Client: An arginine sits on a helix of the target, one turn from another arginine and beside a patch of leucines and proline. That is the site I want to cover with a minibinder. The target is an MPN domain-containing protein from Sphingomonadales.

Target sequence: MIVRITTETLDAIVTETIAESGREACGLLLGADDRITAHRPARNVADDPHRRFEIDPATLLAAHRAARADGPAILGCYHSHPTGSPDPSARDAADAEPNGWLWLIVGAGEARLWRAVRDGAVHGRFEPVPFTCVSGPPAPESALSG

Starting binder: SNEFVNPNVVLTEEQIKQDIKIIAKLAKKIAAKIKKMIKKGDDDKEKKAYLIETLQIFLAVLEFLKRQAKSKKNKKEIDKLMKKINKLIKKLKQ

The predicted pose of the binder on its target:
């Protein structure tokens, strides 16, 4: 299974993680099926946003309701490791539900994609997912990214 | 646009149940955060204000769901969740 992400979406996520330097940037991956076409940045409301991420609950609620109202589906989440690798940490695994969400992690100048599953290969939670960048317009989404 | 309480959106009872479950899960996480804040004596006013605003959004959505709900079970679950959320807001204002 190979996931596709539009170059525009990946570039916007990477730019956001640079702008948040020192803090874990986070948000939602949006699209349909196996194609990520947009993202929705979220406030990181974790107690220690330099080492953890927690997506703003109002943003999560809005995204769930938008997806039901003909908006793009929530395919997963992304976050950054400002001083670390793009691999999931033990903390990421402890916080992740085994719900099949994609996790895009940006770190050390690289992005890697993972799927949160029961009994995953990494930390018992994550399976690596290959992805390719594709050209194409992002899905229309009003307030997410530029 | 933002569709939190759009009056043109008509929900089925199953969609209402789904929204109740999502809000309950998110409110449970906020409740755990509030409990930790109280235990640590954390009085960060900006964090408290943000959590209150978030919980008020949850209440607005629950009021919208309640106006559409026909199921007695859904109505009862909405009322129960609204009471819990109001208690959380009260704790944050103390």
């Amino acid at each position: 299974m190979i996931v596709r992400i539009t170059t525009e979406t990946l570039d916007a996520i990477v730019t956001e993680t640079i702008a948040e330097s020192g803090r874990e940037a986070c948000g939602l991956l949006l699209g349909a099926d196996d194609r990520i076409t947009a993202h929705r940045p979220a406030r990181n409301v974790a107690d220690d946003p330099h080492r953890r991420f927690e997506i703003d609950p109002a943003t999560l609620l809005a995204a769930h309701r938008a997806a039901r109202a003909d908006g793009p589906a929530i395919l997963g989440c992304y976050h950054s490791h400002p001083t670390g690798s793009p691999d999931p940490s033990a903390r990421d695994a402890a916080d992740a539900e085994p719900n099949g969400w994609l996790w895009l992690i940006v770190g050390a100048g690289e992005a890697r994609l993972w799927r949160a599953v029961r009994d995953g290969a990494v930390h018992g939670r994550f399976e690596p997912v290959p992805f390719t960048c594709v050209s194409g317009p992002p899905a229309p989404e009003s307030a997410l990214s530029g | 646009s933002n569709e939190f309480v759009n009056p043109n959106v008509v929900l089925t009872e199953e969609q209402i149940k789904q929204d109740i479950k999502i809000i309950a899960k998110l409110a449970k996480k906020i409740a755990a955060k509030i409990k930790k804040m109280i235990k640590k004596g954390d009085d960060d006013k900006e964090k408290k204000a943000y959590l209150i605003e978030t919980l008020q959004i949850f209440l607005a959505v629950l009021e919208f769901l309640k106006r559409q709900a026909k199921s007695k079970k859904n109505k009862k679950e909405i009322d129960k969740l609204m009471k819990k959320i109001n208690k959380l807001i009260k704790k944050l204002k103390q």

Consultant: The structures and binding effects I describe come from prediction, not measurement. We compare each design with the working design, meaning the best so far, beginning with your starting binder.

Client: True or false: changing the binder's lysine 25 to histidine strengthens binding.

Consultant: False; predicted binding is essentially unchanged. Lys25, on the binder's first helix, forms a salt bridge with the target's Glu97. The shorter, mostly neutral histidine hardly reaches that glutamate, so the bridge seems to contribute little. Lys25 stays.

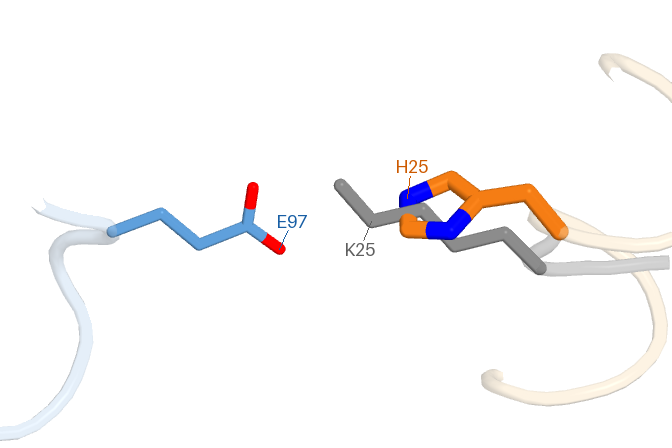
Lysine 25 to histidine near the target's Glu97, with the old side chain gray, the new one orange and target residues blue. The close-ups each come from a single predicted structure, whose polar contacts are dashed; only those that persist from model to model count as bonds in the text.

Client: Should a design with phenylalanine 4 to glycine and isoleucine 30 to phenylalanine bind worse than the working design?

Consultant: Yes, far worse, with no reliable bound structure predicted. Phe4, in the binder's opening loop, rests on the target's Ala62 and makes a backbone hydrogen bond to Arg65. Ile30, on the first helix, lies against the target's Pro57. Glycine removes a hydrophobic side chain and loosens the loop, while a ring at position 30 may be too bulky. Either could be responsible, and we take neither.

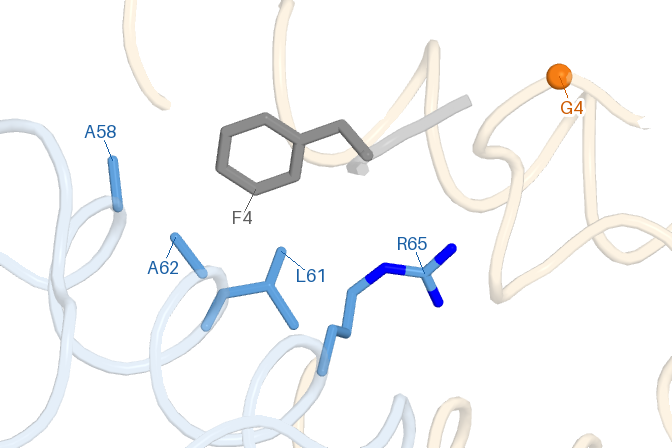
Phenylalanine 4 to glycine, overlaid on the earlier pose beside the target's Ala58, Leu61, Ala62 and Arg65.

Client: Is binding enhanced by aspartate 19 to isoleucine together with tyrosine 50 to leucine?

Consultant: No, it is predicted to be greatly diminished, and the binder finds no convincing placement. Asp19, on the first helix, pairs with the target's Arg65 and Arg68. Tyr50, on the second helix, covers the target's Arg43, Val45 and Asp56 and hydrogen-bonds to that aspartate. Both replacements are nonpolar and cannot make those polar contacts, but this design cannot tell us which loss matters. We drop both.

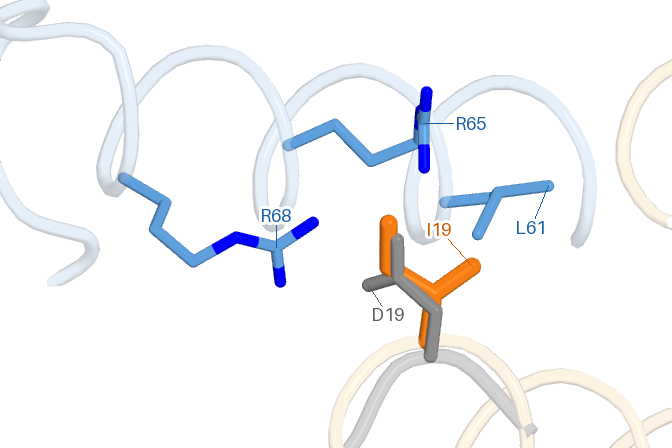
Aspartate 19 to isoleucine, overlaid on the earlier pose with the target's Leu61, Arg65 and Arg68.

Client: Is phenylalanine 64 to methionine predicted to be an improvement?

Consultant: No, they come out roughly equal. Phe64, on the binder's second helix, only grazes the target's Arg65, and methionine does the same. Exchanging hydrophobic side chains at the fringe apparently changes little, so Phe64 remains.

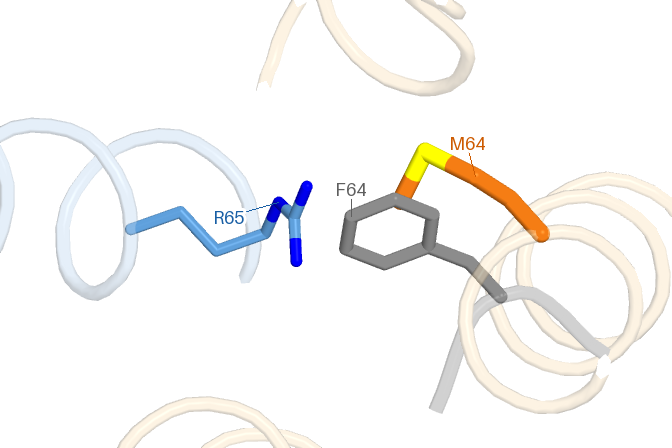
Phenylalanine 64 to methionine beside the target's Arg65.

Client: Lysine 33 to phenylalanine with tyrosine 50 to proline: keep or toss?

Consultant: Toss; predicted binding worsens. The binder's Lys33 hydrogen-bonds to the backbone of the target's Val45 and forms salt bridges with Asp47 and Glu54. Phenylalanine offers only packing, against Val45, Ala46 and Asp47. Pro50 still meets the target's Arg43 and Val45, but loses Asp56 and may distort its own helix.

Nearby, the binder's Lys29 and Lys40 pick up the target's Glu54 and Asp47, respectively, while the binder's Lys47 trades its bridge with Asp47 for a backbone hydrogen bond. That evidently does not compensate, though I cannot divide the blame between the mutations.

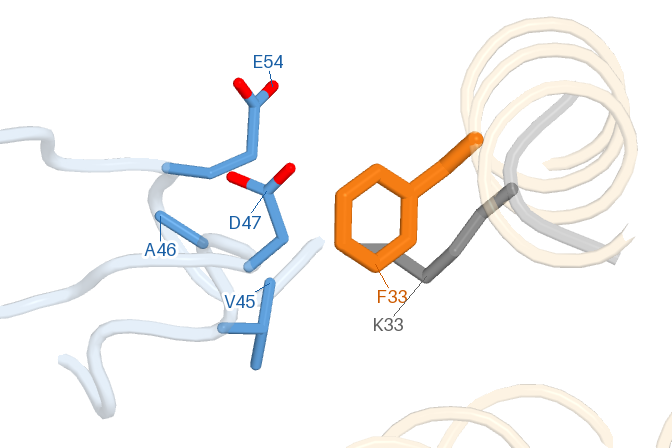
Lysine 33 to phenylalanine among the target's Val45, Ala46, Asp47 and Glu54.

Client: True or false: isoleucine 23 to methionine strengthens binding.

Consultant: False; the prediction hardly moves. Ile23, on the first helix, leans on the target's Leu61, and methionine keeps that contact. The spot seems to accept either a branched or a flexible hydrophobic chain. We stay with isoleucine.

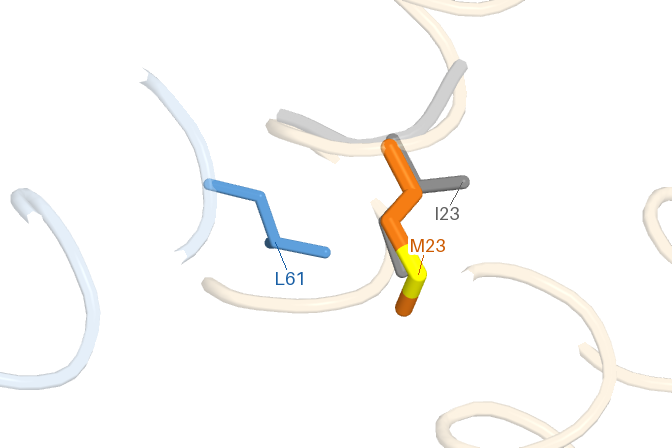
Isoleucine 23 to methionine against the target's Leu61.

Client: Should phenylalanine 58 to leucine bind worse than the working design?

Consultant: Yes, it is expected to bind much worse. Phe58 extends from the binder's second helix onto the target's Leu61, which leucine scarcely reaches. Being hydrophobic is apparently insufficient here: the ring's size probably fills space that leucine leaves empty. Phe58 stays.

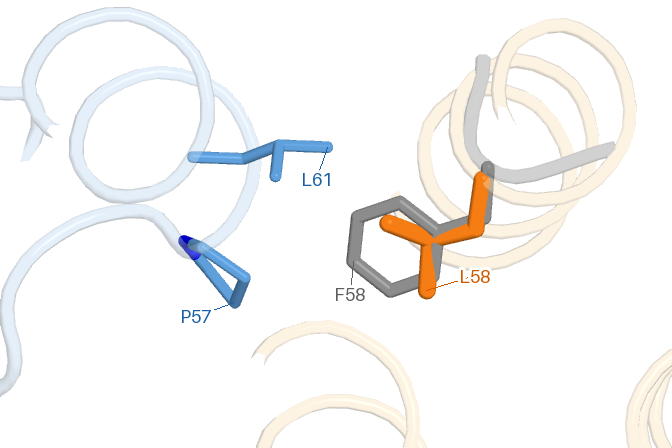
Phenylalanine 58 to leucine near the target's Pro57 and Leu61.

Client: Is binding enhanced by aspartate 19 to alanine?

Consultant: No, predicted binding falls sharply, and no dependable complex emerges. Alanine has no carboxylate to offer the target's Arg65 and Arg68. With nothing else changed, this suggests that the charge pairing anchors the binder, so we retain Asp19.

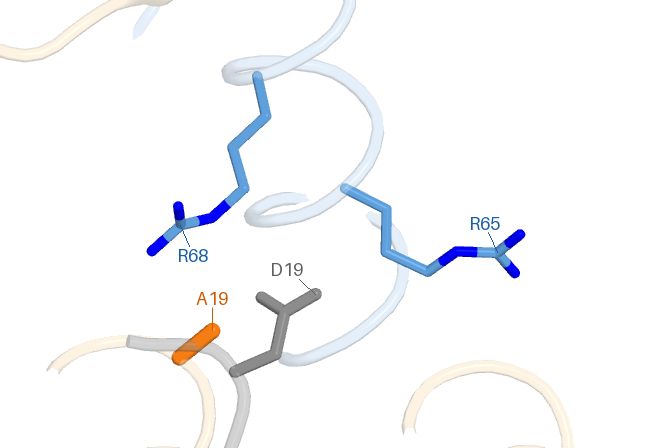
Aspartate 19 to alanine with the target's Arg65 and Arg68.

Client: Does glutamate 3 to glycine improve on the working design?

Consultant: No, it is a predicted step backward. Neither residue makes a steady target contact from this position in the opening loop, so the contacts do not explain it. Glycine might make the loop around the binder's Phe4 too flexible, but that is a guess. Glu3 stays.

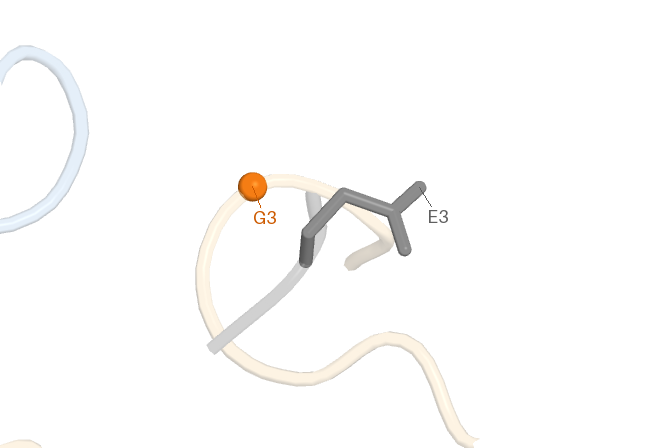
Glutamate 3 to glycine, with no target residue close enough to show.

Client: Tyrosine 50 to leucine, this time alone: keep or toss?

Consultant: Either, as predicted binding is about the same; we leave tyrosine in place. Leucine still lies against the target's Arg43 and Val45 but gives up Asp56, including the hydrogen bond. Tyrosine's bond therefore looks dispensable, which points to the loss of the binder's Asp19 as the likely trouble in the earlier pairing with isoleucine.

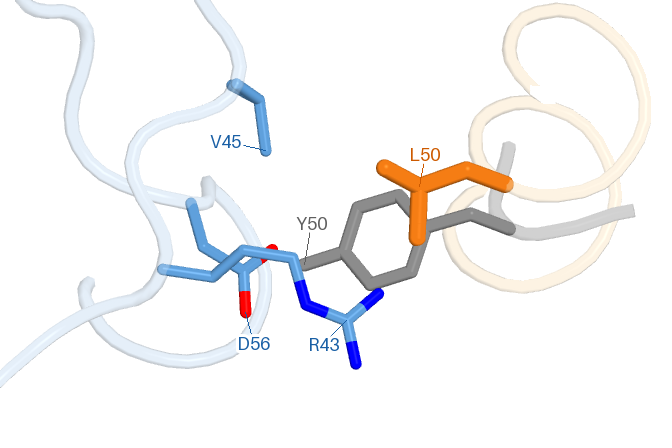
Tyrosine 50 to leucine beside the target's Arg43, Val45 and Asp56.

Client: True or false: glutamate 63 to aspartate strengthens binding.

Consultant: False; computed binding is essentially unchanged. This position on the second helix has no lasting contact with the target in either form, and the mutation preserves the charge. We keep Glu63.

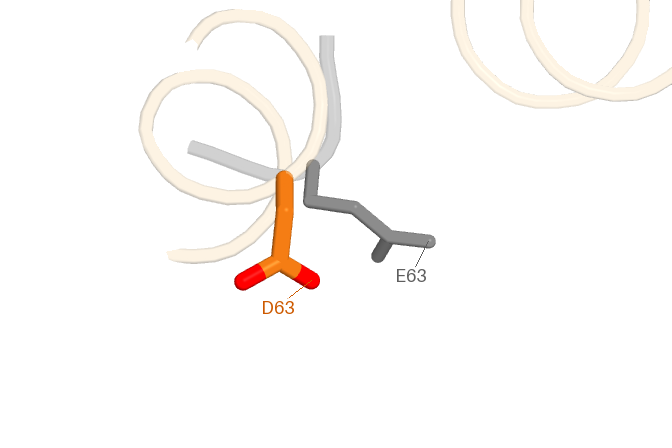
Glutamate 63 to aspartate, with no target residue near enough to draw.

Client: Should asparagine 8 to aspartate with glutamine 15 to methionine bind worse than the working design?

Consultant: No, it should bind better by prediction, and it becomes the working design. Position 8, in the opening loop, makes no steady target contact before or after. On the first helix, both Gln15 and Met15 rest on the target's Arg68. Methionine may suit the hydrocarbon stem of arginine better, while Asp8 could affect the loop or the overall charge. Neither earns the credit alone.

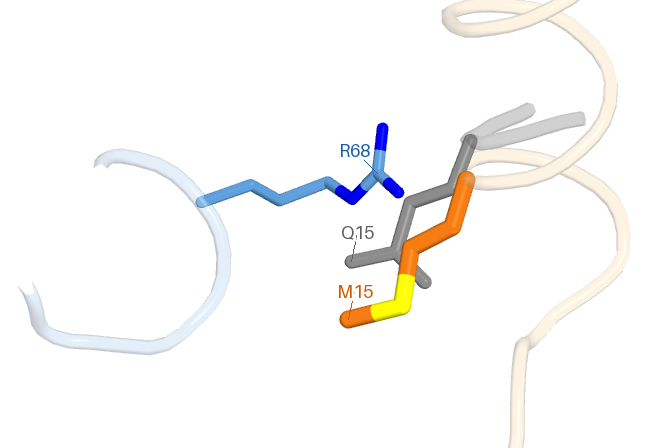
Glutamine 15 to methionine against the target's Arg68.

Client: Is binding enhanced by aspartate 19 to glutamate?

Consultant: No, it is diminished in the prediction. Asp19 touches the target's Arg65 and bridges to both Arg65 and Arg68. Glutamate lies against both but keeps a salt bridge only with Arg65, and the binder's Val61 also comes against that arginine. The extra carbon probably carries the charge past the spot where the arginines can share it. Length seems to matter along with charge, so Asp19 stays.

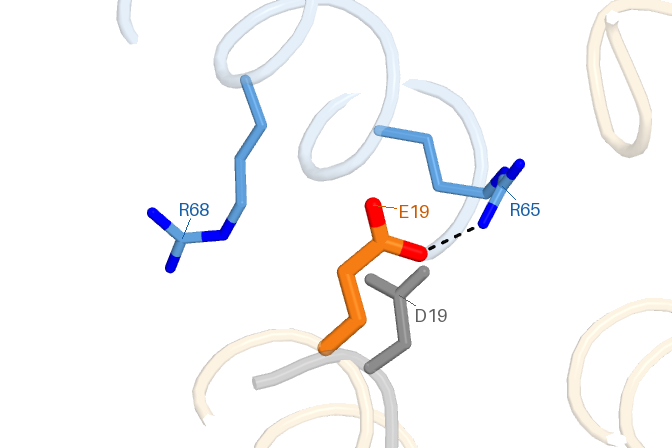
Aspartate 19 to glutamate with the target's Arg65 and Arg68.

Client: Is leucine 26 to glutamate an improvement on the working design?

Consultant: No, it is a large predicted step backward, and we discard it. Leu26, on the first helix, nestles against the target's Pro57, Leu60 and Leu61. Glutamate keeps Pro57 and Leu60 but loses Leu61. The binder's Ile30 also leaves Pro57, while its Thr54 moves into contact there. Placing a charge on this greasy patch probably costs favorable contacts with water and unsettles the surrounding packing.

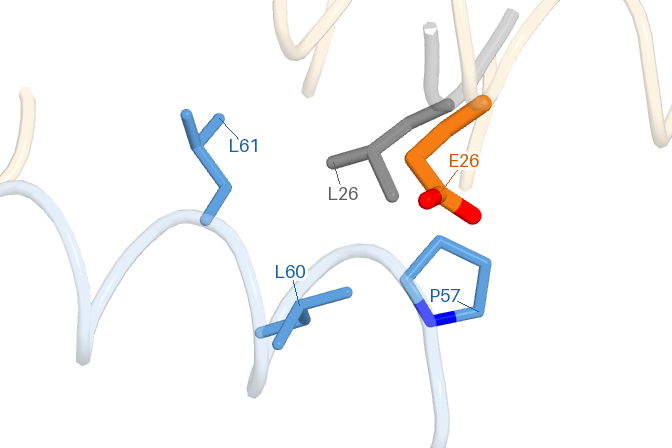
Leucine 26 to glutamate at the target's Pro57, Leu60 and Leu61.

Client: Phenylalanine 4 to isoleucine with methionine 15 to glutamine: keep or toss?

Consultant: Toss; binding is expected to worsen. In the working design, Phe4 spreads over the target's Ala58, Leu61 and Ala62 and makes its backbone hydrogen bond to Arg65. Isoleucine holds none of these steadily, and the binder's neighboring Glu3 loses a salt bridge that it now has with the target's Arg40.

Meanwhile, the restored Gln15 only brushes the target's Arg68. The binder's Asp19 shifts its packing from Arg65 to Arg68, and its Val61 meets Arg65. The loop appears to let go, but either mutation could contribute to the decline.

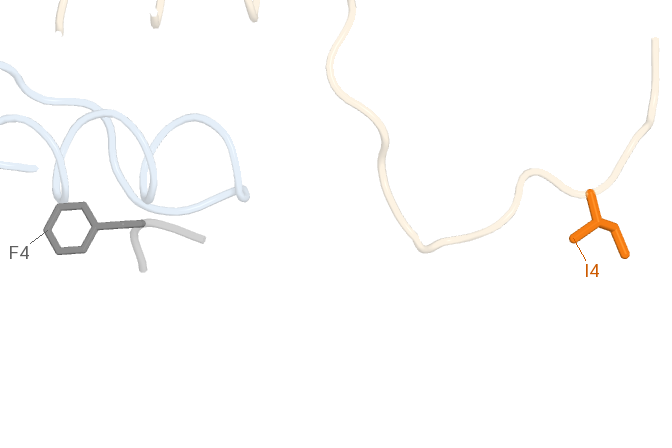
Phenylalanine 4 to isoleucine, with the old binder overlaid on the new pose and no target residue close enough to show.

Client: True or false: tyrosine 50 to histidine strengthens binding.

Consultant: True, predicted binding improves, and His50 joins the working design. Going into this mutation, Tyr50 rests on the target's Val45 and hydrogen-bonds to Asp56. Histidine gives up Val45, settles against Arg43 and hydrogen-bonds to both Arg43 and Asp56. Its ring can accept and donate hydrogen bonds, which suits a basic and an acidic neighbor. Since leucine manages without the Asp56 bond, the gain may come from engaging both residues together.

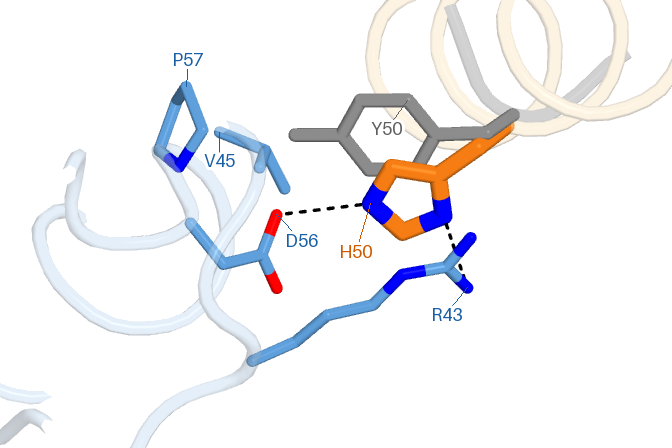
Tyrosine 50 to histidine among the target's Arg43, Val45, Asp56 and Pro57.

Client: Should lysine 47 to asparagine bind worse than the working design?

Consultant: No, the prediction is about the same. The binder's Lys47, on the second helix, forms a salt bridge with the target's Asp47, whereas asparagine makes no steady contact. The binder's Glu46 gains a bridge to the target's Arg43, which may offset the loss, or the original bridge may simply be worth little. Lys47 stays.

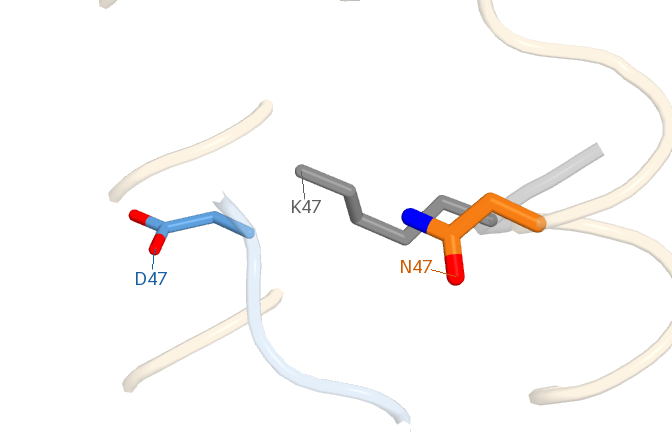
Lysine 47 to asparagine near the target's Asp47.

Client: Is binding enhanced by glutamine 18 to tryptophan?

Consultant: Yes, it is predicted to be enhanced, and we carry it forward. Gln18, on the first helix, just skims the target's Arg68, whereas tryptophan packs against it. A broad aromatic ring is a good partner for arginine, probably through added contact area and possibly through attraction between the ring and the positive charge.

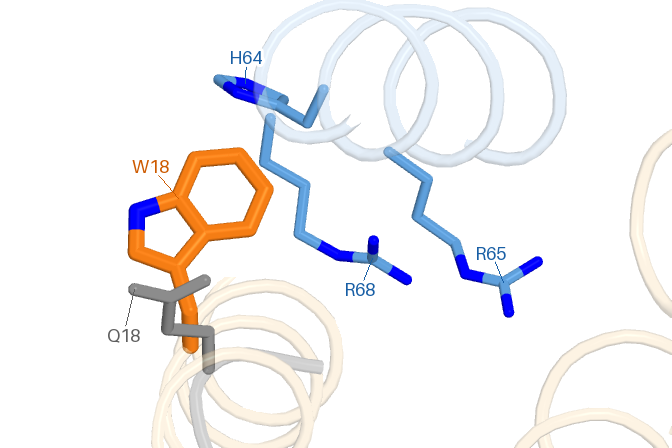
Glutamine 18 to tryptophan beside the target's His64, Arg65 and Arg68.

Client: Which design comes out best overall?

Consultant: The one combining asparagine 8 to aspartate, glutamine 15 to methionine, glutamine 18 to tryptophan and tyrosine 50 to histidine. It is predicted to bind far better than the starting binder, with a confidently modelled interface.

Final binder: SNEFVNPDVVLTEEMIKWDIKIIAKLAKKIAAKIKKMIKKGDDDKEKKAHLIETLQIFLAVLEFLKRQAKSKKNKKEIDKLMKKINKLIKKLKQ

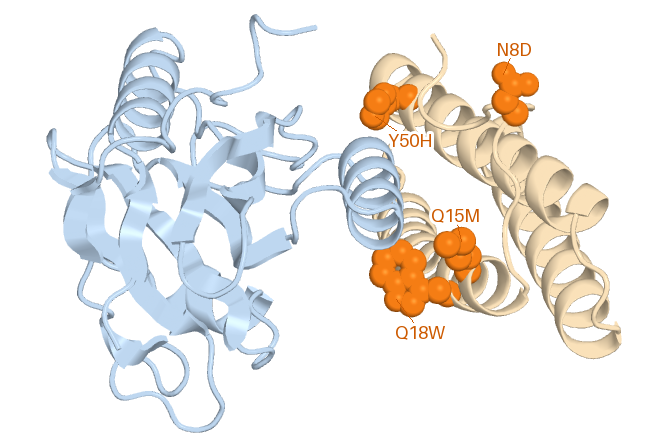
The final complex, with the target pale blue, the binder pale orange and the side chains that differ from the start as orange spheres.

Client: What does this target want from a binder?

Consultant: The predictions favor a hydrophobic center with well-placed polar partners around it. The target's Pro57, Leu60 and Leu61 patch suits the binder's Leu26 and the large ring of Phe58, supported by isoleucine or methionine at position 23. The target's Arg65 and Arg68 favor a short acid at binder position 19, with Trp18 covering Arg68. Its Arg43 and Asp56 favor histidine at position 50.

The binder's Phe4, Met15, Ile30 and Lys33 look worth retaining, though the evidence comes only from paired mutations. Its salt bridges from Lys25 and Lys47 appear individually expendable. The predictions argue against neutralizing or lengthening Asp19, putting an acid at position 26, shrinking Phe58 or placing glycine at position 3.